# Editing an antibody against KhpA

The target is the RNA-binding protein KhpA from an Actinomycetota bacterium: MSDEHATEMVARFARAMVEHPEEVSAVLGEDRGEPCVDLFVAEADRGQVIGRGGRGAHALRILLRAATGPRSAGGLGLRIVD

The starting antibody Fv, numbered sequentially along each chain: VH: QVQLQESGPGLVKPSETLSLTCTVSGGSNPFILYEWGWIRQPPGKGLEWIGSILLRDVTDYNPSLKSRVTISVDTSKNQFSLKMNSMTAADTAVYYCARIDLGGEEGGTFRLHARFDYWGQGTLVTVSS VL: QSALTQPPSVSGAPGQRVAISCTGSSANIGAGNYVHWYQQLPRTAPKLLIYGNNKRPSGVPDRFSGSQSGTSASLVITGLQPEDEADYFCQSVDISLNAYVFGTGTKVTVL

The predicted pose of the binder on its target:
Amino acid sequence: MSDEHATEMVARFARAMVEHPEEVSAVLGEDRGEPCVDLFVAEADRGQVIGRGGRGAHALRILLRAATGPRSAGGLGLRIVD
Amino acid sequence: QVQLQESGPGLVKPSETLSLTCTVSGGSNPFILYEWGWIRQPPGKGLEWIGSILLRDVTDYNPSLKSRVTISVDTSKNQFSLKMNSMTAADTAVYYCARIDLGGEEGGTFRLHARFDYWGQGTLVTVSS
Amino acid sequence: QSALTQPPSVSGAPGQRVAISCTGSSANIGAGNYVHWYQQLPRTAPKLLIYGNNKRPSGVPDRFSGSQSGTSASLVITGLQPEDEADYFCQSVDISLNAYVFGTGTKVTVL
């Protein structure tokens, strides 16, 4: 399973979490030379994705891990961008 | 704090199936937000990841064991289980269950730091005729 | 062949510094994957000691430190204490195997 497939799966899950799914997109990027999924959501939806104590981010981590297997647990990042 | 406890038989006959259960207690975190794994350690030797389960039914297995391993979960009981077919003497080991935490950095950017943060005490499984 | 290789043993007197190497490859540590370290005291389960190459969980003394460079990682114990006598394992992800991999283990003996 590729990083591009994982990127699409993160976007699909994020759309299910938010009030403005049409404003959700994700791209495969990089953070300091390491692969990273950049997730874009409406500003009003950032709270549902990040959540108090990072609960939305926990859900996205587990989904990214599920989409690609252990390989994503080594170095693939997730960044929530405005 | 989260506690894990393995249960199951300590003796298995060659060619038969090992069946172990891990019961998870304590902690306030939802069971489905973590990865749950089985690891084994032959006496006097190193650690080998057997496989993991997450999201109730997403499983990944060590390629060396994949053909004979099944991991399942019952989230209503906070339990997950290991089934390993066709046991041989080479499978004699201490079997551990563990929680795998994927968290790391905070804020809007994070990377997966998959590490085994809580372990059960381990249960010795001997394969002997 | 193990994906992560460690020396079988190292030893030191109380107060000394010991270092444990974890040698990987481009498929694991060299791919930018994090290294974690576990301490296993005699007849006990492993316990997380270092994660994310160099971070200490709460309760782990600052005499334990970790680092990563290239395809290798290192765990350093300064001020060696008798209770540090244990087996130490590194762990990472191997992207070729798509698996979690543990190092071969290092027994630390306090003289």
């Amino acid at each position: 399973m590729s990083d591009e497939h994982a990127t699409e799966m993160v976007a699909r899950f994020a759309r299910a979490m938010v009030e403005h799914p049409e404003e959700v997109s994700a791209v495969l990027g990089e953070d300091r030379g390491e692969p990273c999924v950049d997730l874009f959501v409406a500003e009003a939806d950032r709270g549902q994705v990040i959540g108090r104590g990072g609960r939305g981010a926990h859900a996205l981590r587990i989904l990214l891990r599920a989409a690609t297997g252990p390989r994503s647990a080594g170095g693939l990042g997730l960044r929530i961008v405005d | 704090q989260v506690q894990l406890q393995e249960s199951g038989p300590g003796l298995v006959k060659p060619s038969e199936t090992l069946s172990l259960t891990c019961t998870v207690s304590g902690g306030s975190n939802p069971f489905i937000l973590y990865e749950w794994g089985w690891i084994r350690q032959p006496p006097g030797k190193g650690l080998e990841w057997i496989g993991s389960i997450l999201l109730r039914d997403v499983t990944d297995y060590n390629p060396s064991l994949k053909s004979r391993v099944t991991i399942s979960v019952d989230t209503s009981k906070n339990q997950f289980s290991l089934k390993m077919n066709s046991m041989t003497a080479a499978d004699t080991a201490v079997y551990y269950c563990a929680r795998i935490d994927l968290g790391g950095e905070e804020g809007g950017t994070f990377r997966l730091h998959a590490r085994f943060d809580y372990w059960g005490q381990g249960t010795l499984v001997t394969v002997s005729s | 062949q193990s994906a992560l290789t460690q020396p079988p043993s190292v030893s030191g007197a109380p107060g000394q510094r010991v270092a444990i190497s974890c040698t990987g490859s481009s498929a694991n540590i060299g791919a930018g994957n994090y290294v974690h370290w576990y301490q296993q005291l005699p007849r006990t389960a492993p316990k997380l000691l270092i994660y994310g190459n160099n971070k200490r969980p709460s309760g782990v003394p600052d005499r334990f430190s970790g680092s990563q460079s290239g395809t290798s990682a290192s765990l350093v114990i300064t001020g060696l204490q008798p209770e540090d006598e244990a087996d130490y394992f590194c762990q990472s992800v191997d992207i070729s195997l798509n698996a979690y991999v543990f190092g071969t283990g290092t027994k630390v003996t306090v003289l």

All structures and binding outcomes here are computed predictions, and none has been measured.

## Trial 1: heavy L54K

Q: Heavy L54, in CDR-H2, rests against the target's helical I62, R65 and A66. Suppose L54K were present. Would predicted binding be poorer?

A: Yes, far poorer, with no reliable pose. Lysine probably suffers from bringing positive charge onto a greasy patch beside target R65.

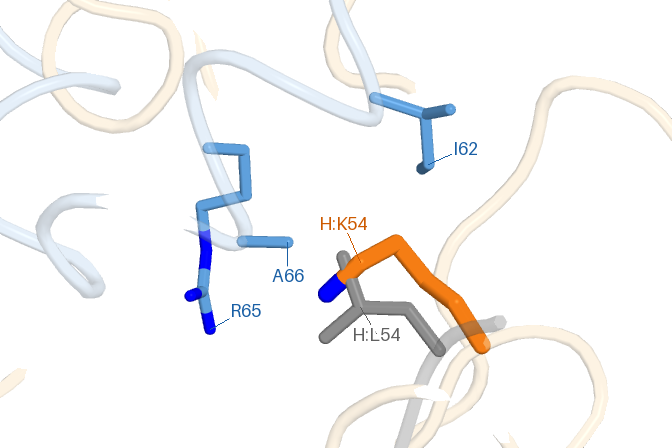
Heavy L54K overlaid on the parent's pose near target I62, R65 and A66, with the old side chain gray, the new one orange and target residues blue. Throughout, dashed lines are the polar contacts of just the one model drawn; the text follows the consensus of the predictions, so the two can differ.

## Trial 2: heavy G108V

Q: Heavy G108, in CDR-H3, grazes the target's strand residues L78 and R79. Does G108V make the modelled association less stable?

A: Yes, much less, and the binder's placement becomes uncertain. The loop may need glycine's flexibility or small size here.

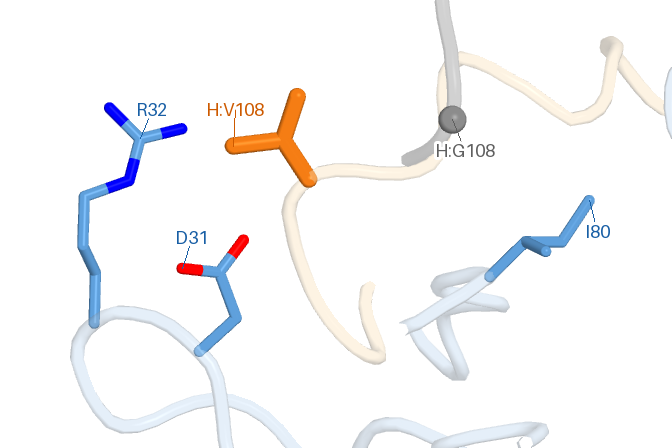
Heavy G108V overlaid on the parent's pose near target D31, R32 and I80.

## Trial 3: heavy L33S, L54F, A114Q and light G32E

Q: Heavy L33 touches target H58, heavy L54 covers target I62, R65 and A66, and heavy A114 meets target A73. Light G32 skims target E34 and G74. Do these four edits improve predicted affinity?

A: No, it is far poorer, and no dependable pose emerges. Lost packing, crowding or repulsion from target E34 could each contribute, but no edit can be singled out.

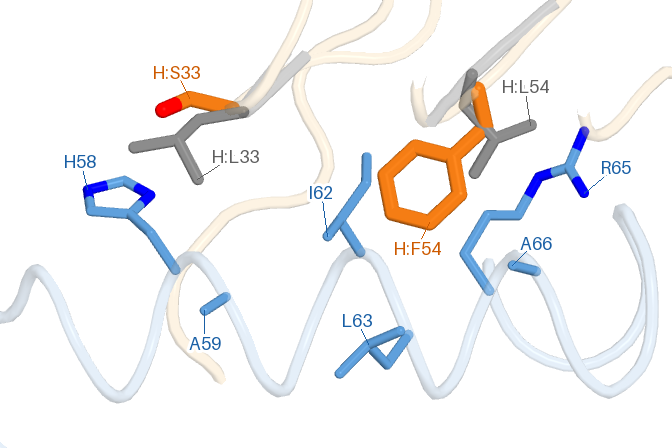
Heavy L54F and L33S overlaid on the parent's pose near target H58, I62, R65 and A66.

## Trial 4: heavy G104S

Q: Heavy G104, in CDR-H3, has no consistent target contact. Does G104S push predicted affinity up or down?

A: Up, and the edit joins the parent sequence. Serine only brushes target R61, so the contacts don't explain the gain.

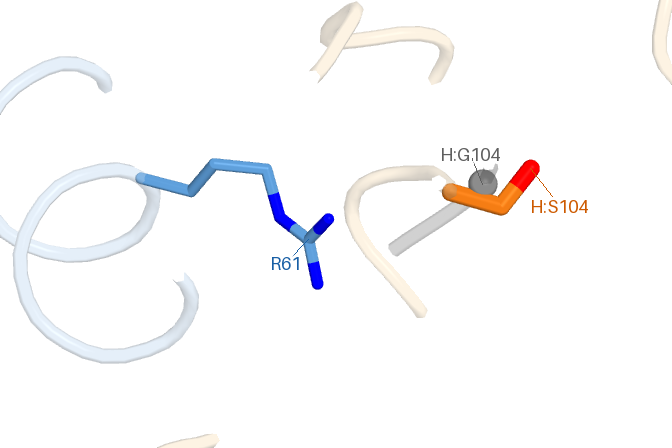
Heavy G104S beside target R61.

## Trial 5: heavy F110Y

Q: Heavy F110, in CDR-H3, lies against target A57 and R61 and pairs backbones with target L78. With F110Y, would predicted binding be poorer?

A: No, better, and the edit is kept. Tyrosine makes the same contacts. Its hydroxyl may suit the polar surroundings of target R61, though no new hydrogen bond appears.

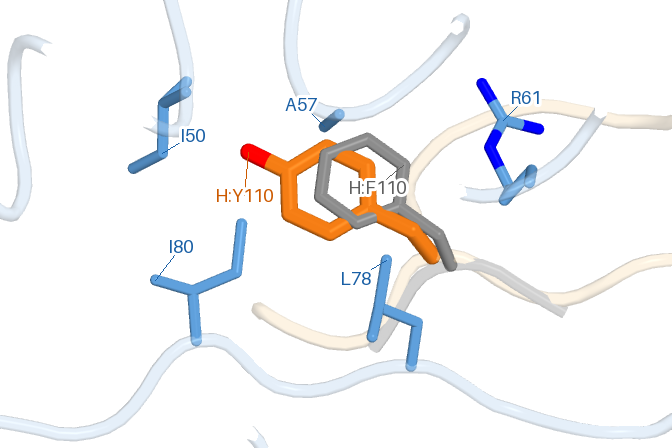
Heavy F110Y among target I50, A57, R61, L78 and I80.

## Trial 6: light N33S and I95K

Q: Light N33, in CDR-L1, touches target G74, while light I95, in CDR-L3, leans on target R71. Do N33S and I95K destabilize the modelled complex?

A: No, it becomes more stable, and both carry forward. Each position keeps its partner, while heavy R111 loses a hydrogen bond to the backbone of target P35. These contacts reveal neither the cause nor which edit matters.

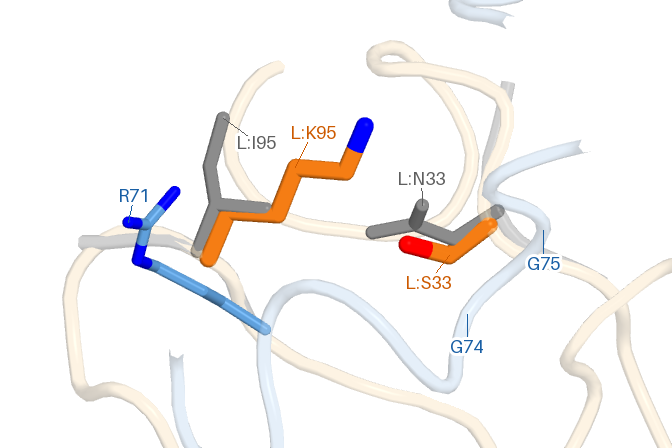
Light N33S and I95K near target R71, G74 and G75.

## Trial 7: heavy S104G and R111Y

Q: Heavy S104 grazes target R61. Heavy R111, in CDR-H3, forms a salt bridge with target D31 and contacts target G75 and G77, but sits near the like-charged target R32. Do S104G and R111Y improve predicted affinity?

A: No, it is about equal, so the parent sequence stays. Heavy Y111 hydrogen-bonds to target D31 and R32, and both new residues reach target R61 through backbone hydrogen bonds. Light K95 gains a salt bridge to target E34. Losing the D31 salt bridge and some packing by heavy L102 and L112 may offset these gains.

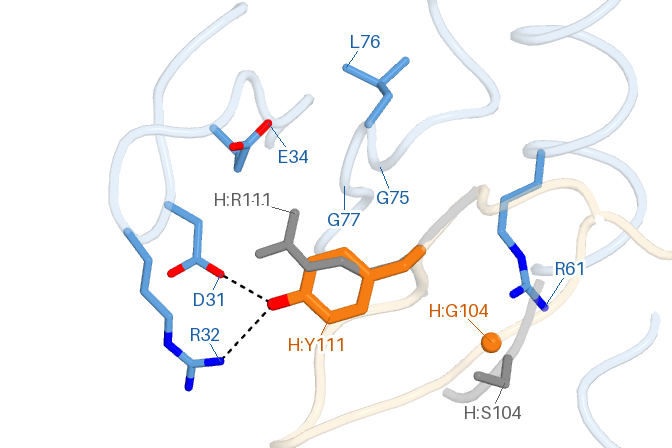
Heavy R111Y and S104G near target D31, R32, R61 and G77.

## Trial 8: heavy R111Y and L112N

Q: Heavy R111 pairs with target D31. Its neighbor L112 nestles among target R61, S72, A73 and L76, with backbone hydrogen bonds to target G75 and L76. Do R111Y and L112N move predicted affinity up or down?

A: Far down, leaving no trustworthy pose. Since R111Y is tolerated in trial 7, suspicion falls on L112N, which puts a polar amide in place of a well-packed leucine.

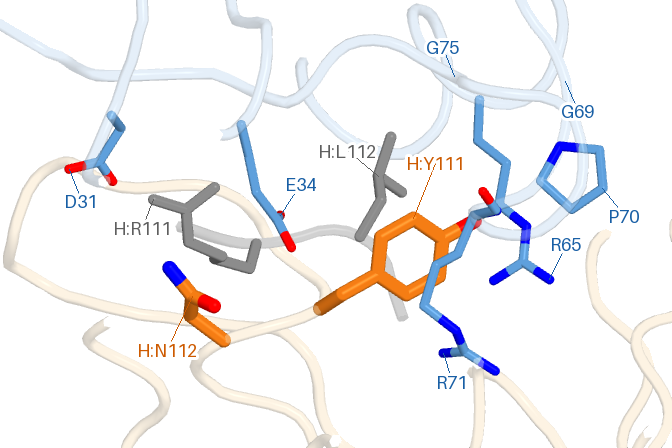
Heavy R111Y and L112N with target D31, R65, R71 and G75.

## Trial 9: heavy D60Y and Y110F

Q: Heavy D60, in CDR-H2, forms a salt bridge with target R65 and touches target P70. Heavy Y110 contacts target A57, R61 and L78. Suppose D60Y and Y110F were present. Would predicted binding suffer?

A: No, it is about as good as before, and neither is kept. Heavy Y60 hydrogen-bonds to the backbone of target R65 and A66 and lies against target G69 and P70, perhaps compensating for the salt bridge. Heavy F110 loses touch with target A57. Opposing effects could be cancelling.

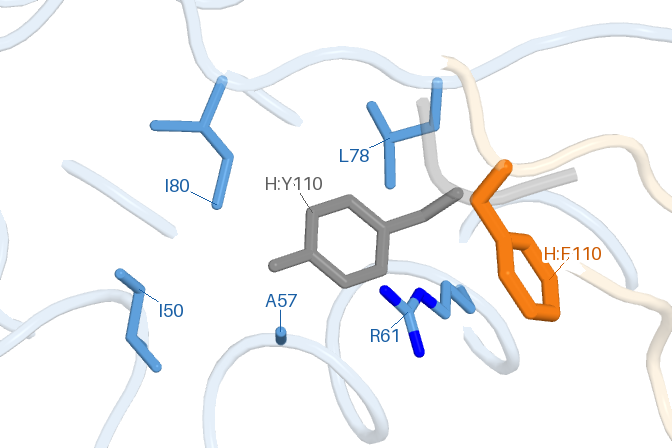
Heavy Y110F among target I50, A57, R61, L78 and I80.

## Trial 10: heavy V58L, A114Y and light Y34F, V93A

Q: Heavy V58 touches target A66. Heavy A114 and light Y34 pair backbones with target A73 and G74, respectively, and light V93 rests on target R71, A73 and G74. Do these four edits make the modelled association less stable?

A: Yes, much less. Heavy L58 still meets target A66, but heavy Y114 contacts target R65 and G69 instead of A73. Light F34 loses steady contact, and light A93 barely reaches target R71. The likely cost is a looser grip on target A73 and G74, though blame can't be divided.

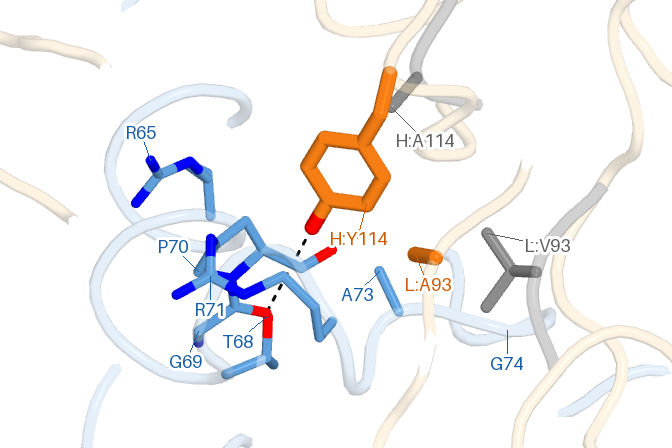
Heavy A114Y and light V93A near target R65, G69, R71, A73 and G74.

## Trial 11: heavy S104G, R111Y, H113Q and light G32R

Q: Heavy S104 brushes target R61, and heavy R111 pairs with target D31. Heavy H113 skims target A73 and G74, as light G32 does target E34 and G74. Do these four edits give better predicted affinity?

A: Yes, and all enter the parent sequence. The hydrogen bonds and light K95 salt bridge of trial 7 return. Light R32 lies against target E34 and R32, despite sharing the latter's charge, while heavy Q113 hardly touches target A73. Comparison with trial 7 points to H113Q, G32R or both, with the arginine's added packing a plausible reason.

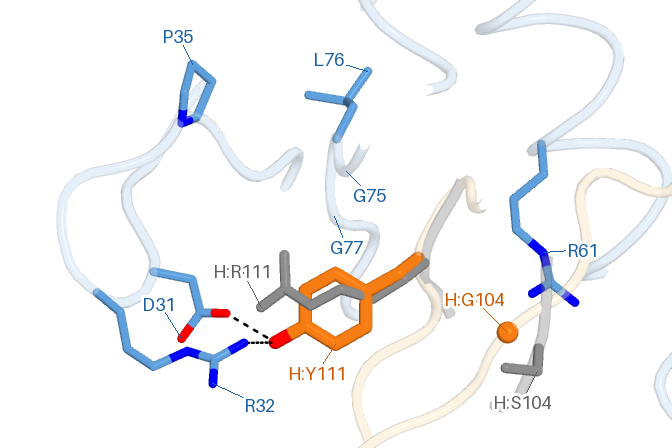
Heavy R111Y and S104G near target D31, R32, R61 and G77.

## Trial 12: heavy T109E

Q: Heavy T109, in CDR-H3, rests on the target's strand residue R79. Does T109E send predicted affinity up or down?

A: Sharply down, with no convincing pose. Glutamate might seem a natural partner for arginine, but it may fit poorly or be repelled by the nearby target D31.

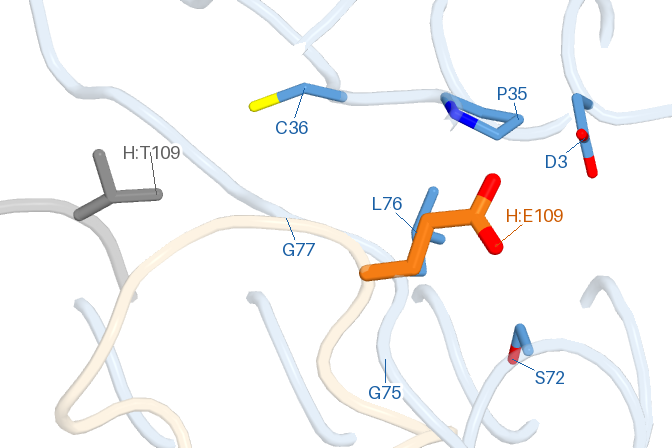
Heavy T109E overlaid on the parent's pose with target P35, C36, L76 and G77.

## Trial 13: heavy L33M and Y111A

Q: Heavy L33, in CDR-H1, contacts target R55 and H58. Heavy Y111 hydrogen-bonds to target D31, R32 and R61 and covers target G77. With L33M and Y111A, would predicted binding be poorer?

A: Yes, and both are dropped. Methionine keeps target H58 but loses R55. Alanine makes only glancing contacts, although heavy T109 picks up target D31 and G77. Losing tyrosine's hydrogen bonds probably matters, but the edits aren't tested separately.

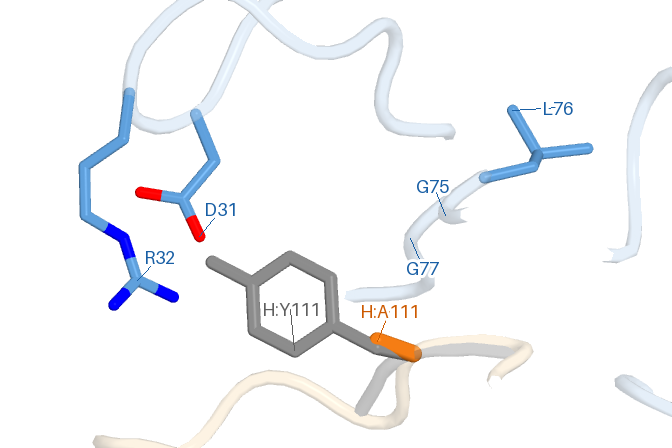
Heavy Y111A near target D31, R32 and G77.

## Trial 14: light Y100E

Q: Light Y100, in CDR-L3, hydrogen-bonds to target R65 and lies against target P70 and A73. Does Y100E destabilize the modelled complex?

A: Yes, greatly, and the pose becomes unreliable. Glutamate probably can't replace the ring's packing, and heavy E35 and D60 already supply target R65 with acidic partners.

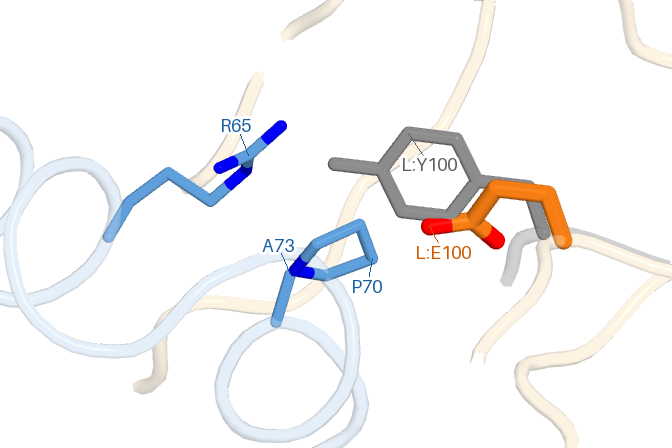
Light Y100E overlaid on the parent's pose near target R65, P70 and A73.

## Trial 15: heavy L112S

Q: Heavy L112 sits among target R61, R65, S72 and A73 and pairs backbones with target G75 and L76. Does L112S improve predicted affinity?

A: No, it is far poorer, with no credible pose. As with asparagine in trial 8, a smaller polar side chain likely fails to fill this hollow.

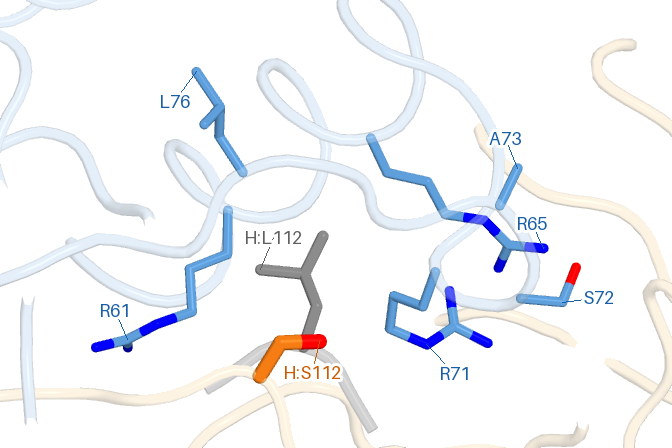
Heavy L112S with target R61, R65, S72, A73 and L76.

## What KhpA wants from a binder

The best design comes from trial 11 and is predicted to bind far better than the start. It carries heavy F110Y, R111Y and H113Q with light G32R, N33S and I95K, while heavy 104 is back to glycine.

Its sequence: VH: QVQLQESGPGLVKPSETLSLTCTVSGGSNPFILYEWGWIRQPPGKGLEWIGSILLRDVTDYNPSLKSRVTISVDTSKNQFSLKMNSMTAADTAVYYCARIDLGGEEGGTYYLQARFDYWGQGTLVTVSS VL: QSALTQPPSVSGAPGQRVAISCTGSSANIGARSYVHWYQQLPRTAPKLLIYGNNKRPSGVPDRFSGSQSGTSASLVITGLQPEDEADYFCQSVDKSLNAYVFGTGTKVTVL

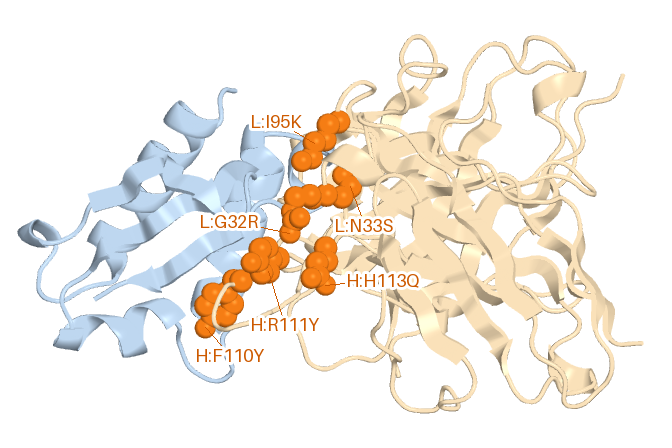
The final complex, with the target pale blue, the binder pale orange and side chains that differ from the start as orange spheres.

The predictions favor leucines at heavy 54 and 112 against the target's helices, and tyrosine at light 100 beside target R65 and P70. Heavy E35 and D60 supply salt bridges to target R65, though D60 may be replaceable.

In CDR-H3, they favor glycine at 108, threonine at 109, tyrosine at 110, and arginine or tyrosine at 111 to engage target D31. Backbone hydrogen bonds from heavy 110, 112 and 114 and light 34 hold the target's stretch from A73 to L78. Light R32 and K95 place positive charge beside target E34, although neither is tested alone.

The modelled results argue against lysine at heavy 54, valine at heavy 108 and small polar residues at heavy 112. They also disfavor glutamate at heavy 109 or light 100, even with a target arginine next door.